Mutating a two-helix minibinder against a bacterial CHRD domain-containing protein

The target, a CHRD domain-containing protein, had this sequence: MRPTLVLAMVAVTAAAMTASSATADQRDANALHETLSGYQEDPAAVSTAATGRFHVKIDDSAQEIRYELSYSSLIGTITQAHIHFGGKAQSGGVSVFLCTNLGNGPAGTQLCPAAPATITGTIRPVDVIGPNAQGIAPGQFDELVAAVNAGATYVNVHTSQFPGGEIRAQLGHSH

The 65-residue binder started as: MVTDKELQAAIDINRALTGFADSADGEIGQIAHDEGNTELAAELSKIIYDLRQSLNRLRDFIHSQ

Modelled complex:
């Protein structure tokens, strides 16, 4: 009779090594840091001294994206800021309102303070408004996260001088 | 043929209409989320999507100049 114990010890060792690798990859995928500039604007670059930073932490199990947006030296007065579903140099539909001064966001959307400013918030499924015609229905948080991870979203700050956006950054490591 | 002034006008038109489309997406979100009329919001979303596709085509024209 040969003991069955030898196979069990090999399986335990392999599982431990894969767990460590998965943890490291997940942390890199869940945090994003982007610098907004006018050079990234659509349809043409905007020459502005304005800059911004956008930090997000994605928590899939909690169904939350925590964010911090800062902006300074805007030429125009800030009107709104969003996450859009679109690639580099494209106009994509709005997925999330980060702030608005126009009364046009979902109920509870915060105001945009005058530059220089930093705002924070938490995006939950109820905060995802679309864009439905691009295949993200209202409330589809997992579709938004997939789009972010695919590099198919951007953050944009809109001002009175540049209603289409003054500063912009693609989200994700593939930008 | 396109002059610098004419090209700047095309850029300005694109920027203004893009800003309008972004504001409209917010109102569409209110219709779906706050008022519960998802059928109307879906129809308006299609209209705004078509506008964005036209603006993306205008961008391509601008870049070709």

The site consisted largely of loops. The binder's first helix ran from target P43 and F162, past H84, V94 and H158, to the G103–A107 loop. Its second helix returned along target A133 and A89–G93 to P43. All structures and binding outcomes here were computed, and none was measured experimentally. Each mutant was made from the best design so far, the incumbent, and compared with it.

The first mutant, D22L+R52L, was expected to be a much weaker binder than the start. Binder D22 had rested against target H84 and H158, and R52 had hydrogen-bonded to target S91 and G92. Leucine side chains cannot form hydrogen bonds, and the model found no reliable placement for this mutant.

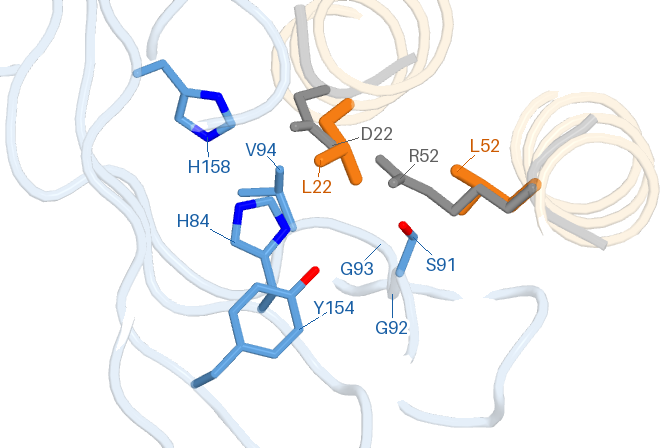
D22L+R52L near target H84, S91, G92 and H158, with old side chains gray, new ones orange and target residues blue. Here and below, any dashes link polar atoms that lie close in one sampled model; the text goes by what most predictions agree on, which may be fewer bonds.

N14H+H63Q was expected to be a stronger binder and became the incumbent. Histidine 14 kept the contact with target P43 and added D42, while glutamine 63 preserved a hydrogen bond to the P43 backbone. The ring may have covered this loop better, although binder D22 also shifted from target H84 to H82 and V94.

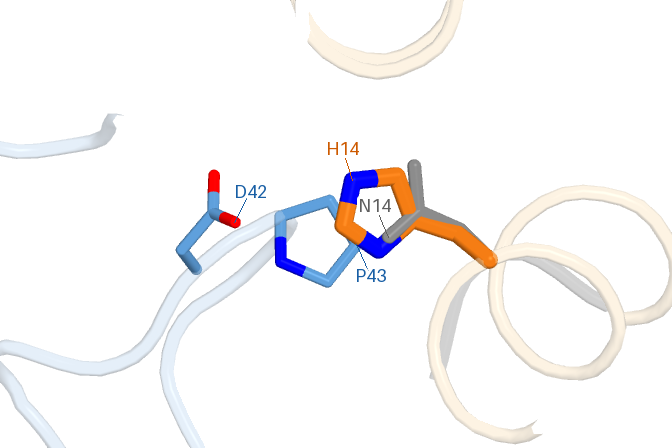
N14H beside target D42 and P43.

With D25S+E27L, a much weaker binder was expected. Serine 25 still touched target V94 but lost the aspartate's hydrogen bond to its backbone. Leucine 27 lay closer against target N104 than glutamate had, which may not have made up for that bond.

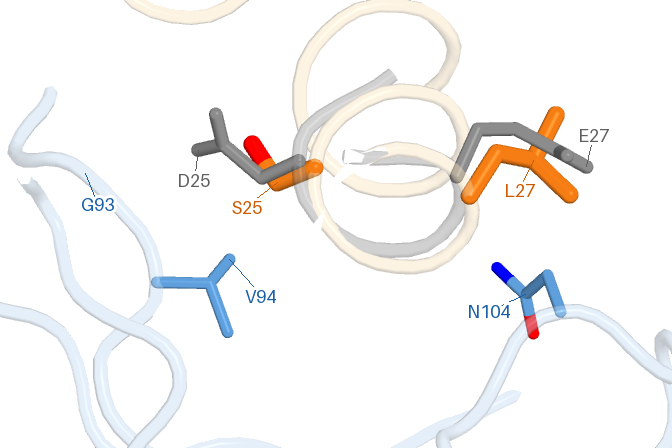
D25S+E27L with target G93, V94 and N104.

I11Y+A16L was predicted to bind far more weakly. Tyrosine 11 pressed on target P43 and A44, which isoleucine had only grazed, and position 16 remained at the fringe of target P163. These contacts did not explain the decline.

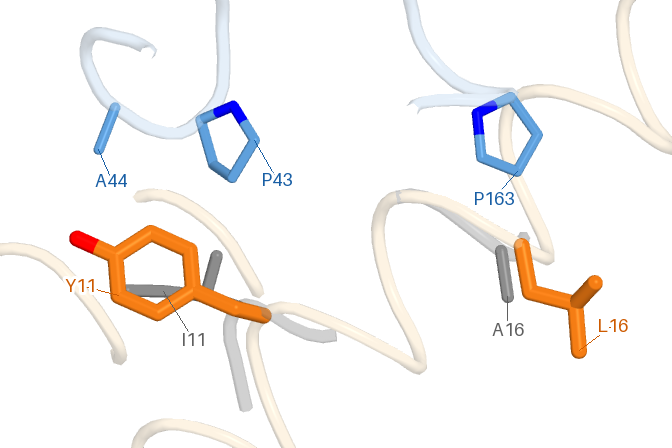
I11Y+A16L near target P43, A44 and P163.

Q30R+D34E gave what was expected to be a stronger binder, and both mutations were kept. Arginine 30 hydrogen-bonded to the backbone of target N104 and G105, where glutamine had used G103 and G105. Glutamate 34 retained the bond to the backbone of target A107. The longer side chains perhaps reached this loop more comfortably.

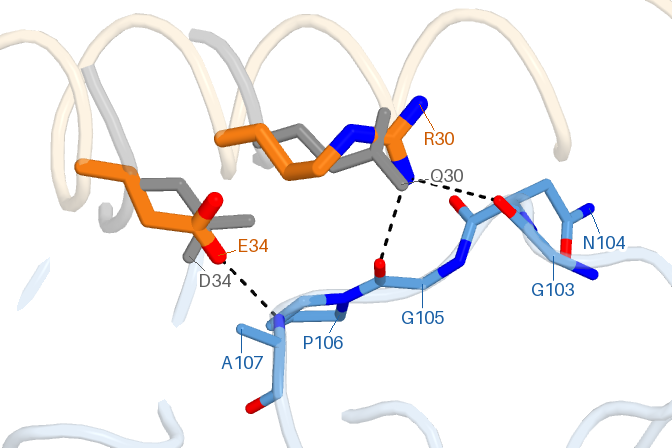
Q30R+D34E along target G103–A107.

A32P+R52F was expected to be a much weaker binder. Phenylalanine 52 lay against target S91–G93 without arginine's hydrogen bonds. Proline 32 gave up alanine's contact with target P138, and neighbouring binder H33 and E34 lost bonds to the target backbone, as might happen if proline distorted the helix.

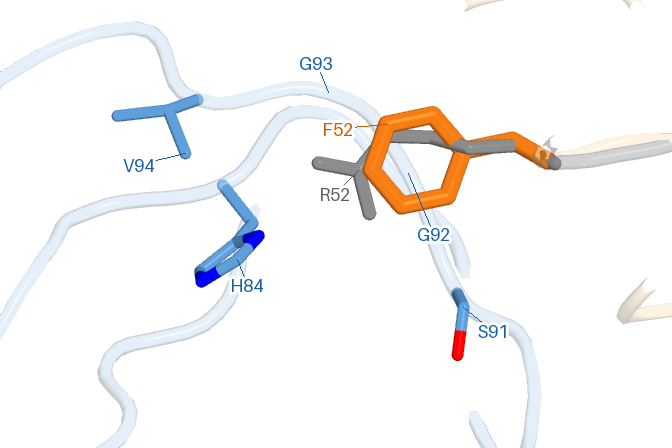
R52F against target S91, G92 and G93.

For D22E+E34R, the prediction was a far weaker binder. Glutamate 22 left target H82 and V94 for H158, and arginine 34 lost hold of target A107. Even with its charge preserved, position 22 may have had no room for an extra methylene.

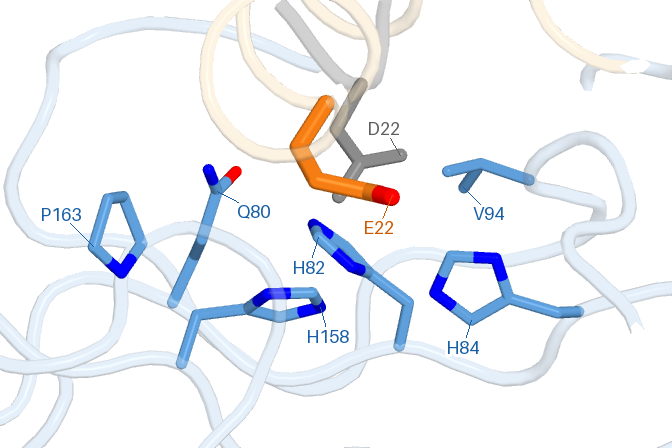
D22E among target H82, V94 and H158.

E34M+Q63R was expected to be a weaker binder. Arginine 63 added a hydrogen bond to the backbone of target E41, but methionine 34 lost the one to A107, and binder H33 slipped from target V128 and I129. A carboxylate can accept a bond from a backbone amide, which probably suited position 34.

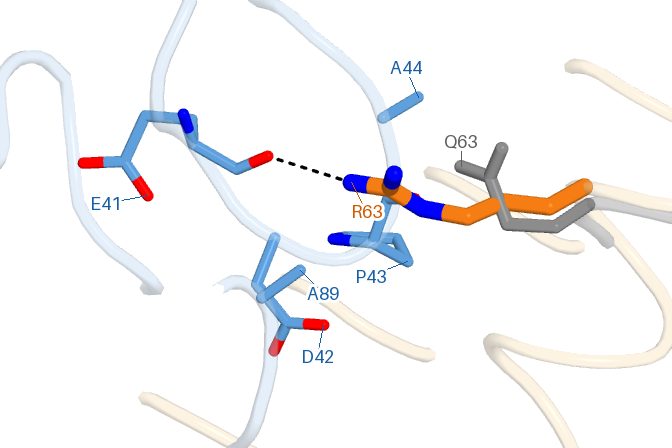
Q63R near target E41, D42 and P43.

A much weaker binder was predicted for R52N+N56Q. Asparagine 52 touched target S91 but lacked arginine's hydrogen bonds to S91 and G92. At position 56, the longer glutamine moved its backbone hydrogen bond from target S91 to A89. Neither position now bonded to S91, a possible cause.

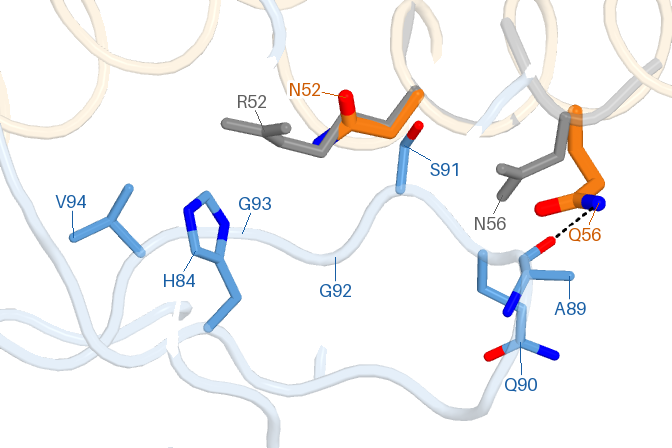
R52N+N56Q along target A89–G93.

G19A+E27Y was expected to be a stronger binder and took over as incumbent. Alanine 19 settled against target P163 and tyrosine 27 against N104, both previously marginal contacts. Either could have helped, and alanine also favors a helix more than glycine does.

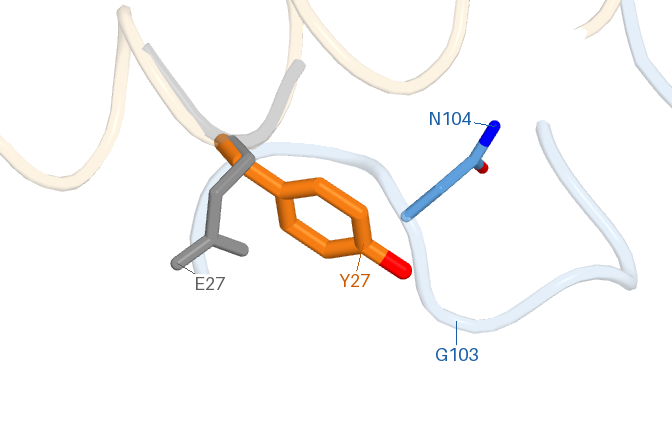
E27Y beside target G103 and N104.

H14F+H33V was modelled as a weaker binder. Phenylalanine 14 touched target D42 and P43 as histidine had, though it offered the acid no polar group. Valine 33 lost histidine's hydrogen bonds to the backbone of target V126 and V128, along with most of its packing. This mutant alone could not separate the two effects.

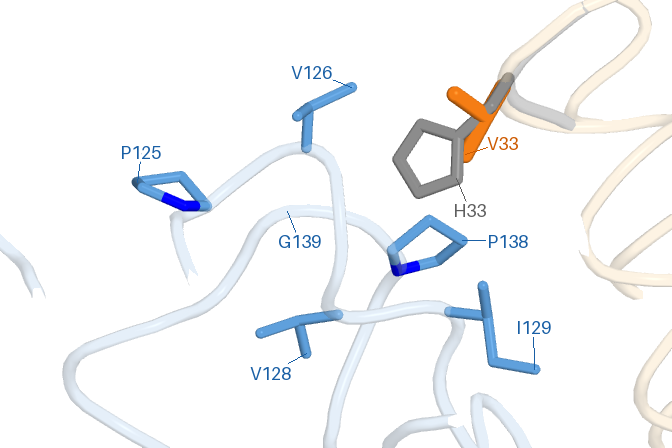
H33V facing target V126, V128, I129 and P138.

L55M+R59A was expected to bind about as well as the incumbent, which stayed. Position 55 still only brushed target S91. Alanine 59 kept contact with target P43 but gave up a salt bridge to D42 and a hydrogen bond to A89, suggesting that these contributed little overall.

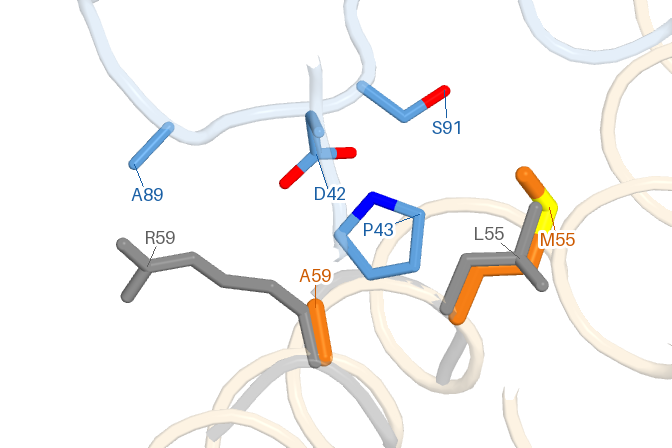
L55M+R59A near target D42, P43, A89 and S91.

H33L+E43R left predicted binding essentially unchanged and was not adopted. Leucine 33 lay against target I129 and P138 without histidine's hydrogen bonds, which therefore looked dispensable. Binder position 43 made no lasting target contact with either charge.

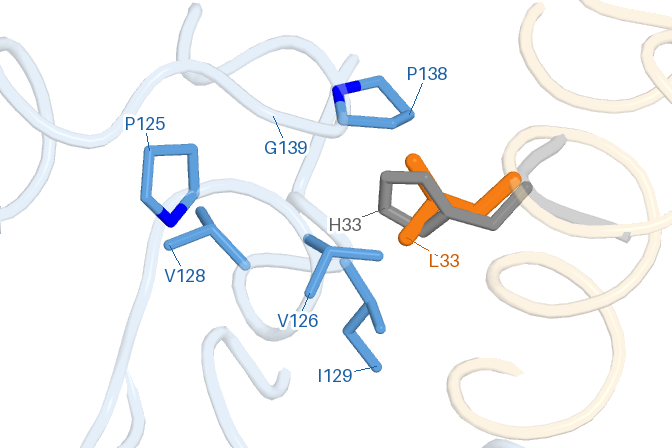
H33L near target V126, I129 and P138.

R15V+R30E was expected to be a weaker binder. Valine 15 touched target P163 in place of F162 and G164. Glutamate 30 lost the incumbent's hydrogen bonds to the backbone of target G103 and G105, plausibly because a carboxylate cannot donate to carbonyl oxygens.

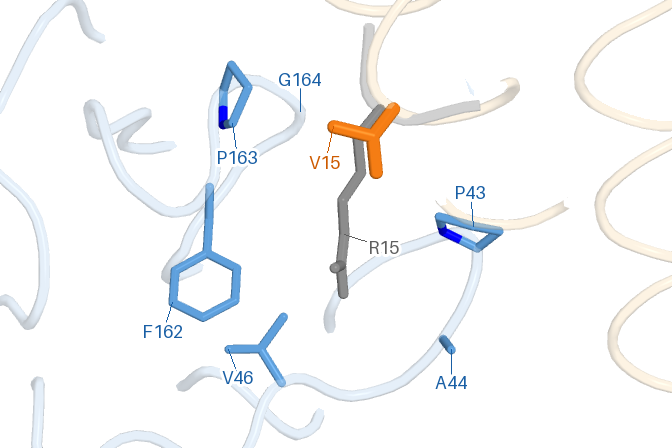
R15V beside target F162, P163 and G164.

For H33V+R52N, about equal binding was expected, and the incumbent remained. Valine 33 again only skimmed target V126 and P138, and asparagine 52 again touched S91 without arginine's hydrogen bonds. That tolerance cast suspicion on their earlier partners, H14F and N56Q, although N56Q had been tested on an older incumbent.

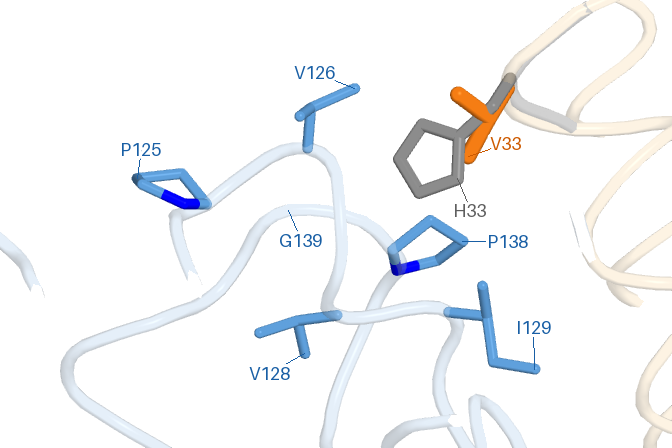
H33V with target V126, I129 and P138.

I13L+H33K was expected to be neither a stronger nor a weaker binder and was set aside. Position 13 stayed off the interface, while lysine 33 kept only the packing against target V126. Position 33 apparently accepted quite different side chains.

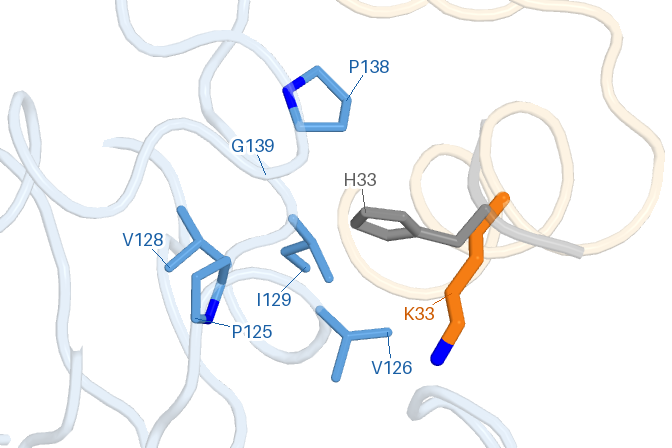
H33K near target V126, V128 and P138.

With Y27L+E34F, the expectation was a weaker binder. Leucine 27 scarcely reached target N104, where tyrosine had rested. Phenylalanine 34 lost the bond to target A107, and binder H33 lost its bond to V128, as in every mutant lacking an acid at 34.

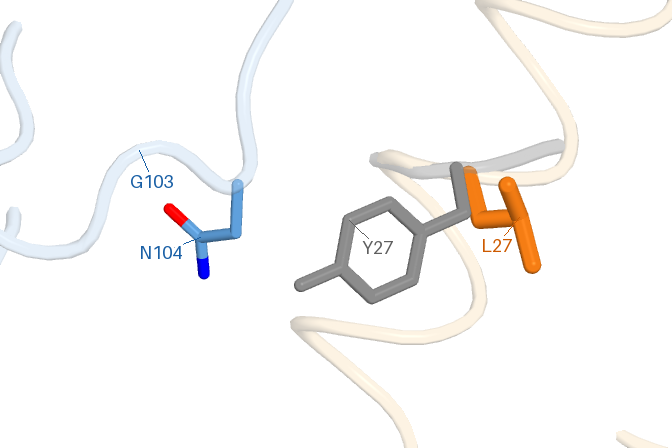
Y27L beside target G103 and N104.

D22R+Y27L was expected to be a far weaker binder. Binder D22 had fitted against target H82 and V94, and Y27 against N104, but the mutant could not be positioned with confidence. Since Y27L had previously left a recognizable complex, the long, positive arginine was the likelier cause.

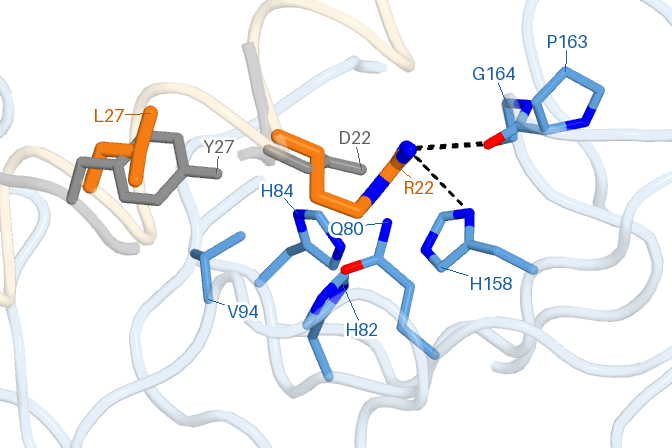
D22R+Y27L, with target H82, H84, V94 and H158.

D22Y+D25W was predicted to be a much weaker binder. Both aspartates had touched target V94, with binder D25 bonding to its backbone, and without them no dependable binding arrangement emerged. The large rings may have crowded the middle of the site.

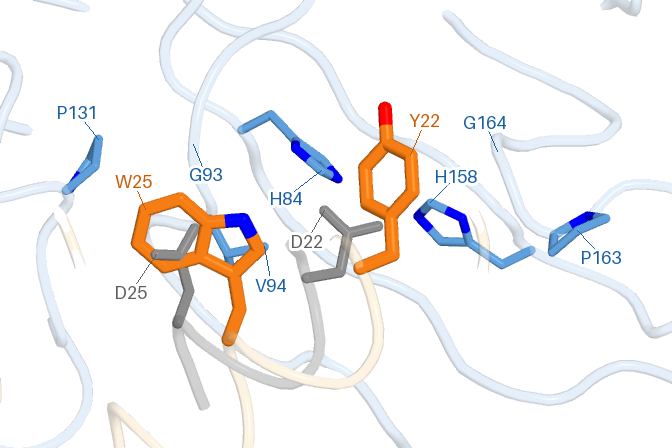
D22Y+D25W near target H84, V94 and H158.

The best design therefore carried N14H+G19A+E27Y+Q30R+D34E+H63Q. It had a confidently modelled interface and was expected to be a much stronger binder than the start.

Its sequence was: MVTDKELQAAIDIHRALTAFADSADGYIGRIAHEEGNTELAAELSKIIYDLRQSLNRLRDFIQSQ

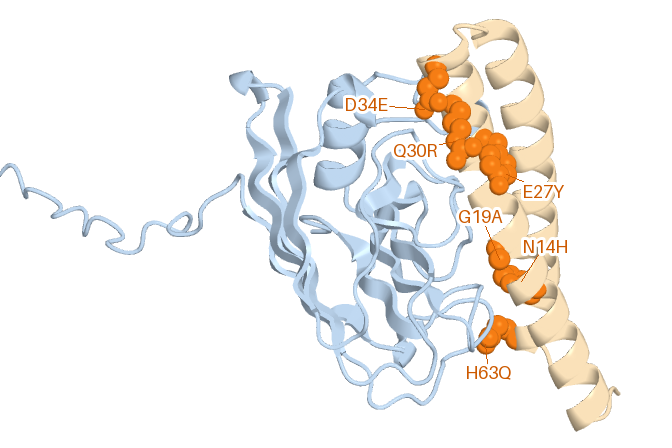
The final complex, with the target pale blue, the binder pale orange and side chains that differ from the start as orange spheres.

Because mutations came in pairs, the preferences of single positions remained inferences. The predictions favored a binder with short aspartates at 22 and 25, against target H82 and V94, and polar side chains that reached exposed loop backbone: arginine at 30 for target G103–G105, glutamate at 34 for A107, and probably asparagine at 56 for S91. Around these, they favored histidine at 14 against target D42 and P43, alanine at 19 against P163, tyrosine at 27 against N104 and glutamine at 63 by P43, with arginine retained at 15 beside F162.

Binder positions 33 and 59 tolerated change despite their many contacts, and 52 could accept asparagine. Predicted binding fell in mutants that replaced either central aspartate, removed the acid at 34, put proline at 32, enlarged 11 and 16 together, or placed a hydrophobic side chain at 52.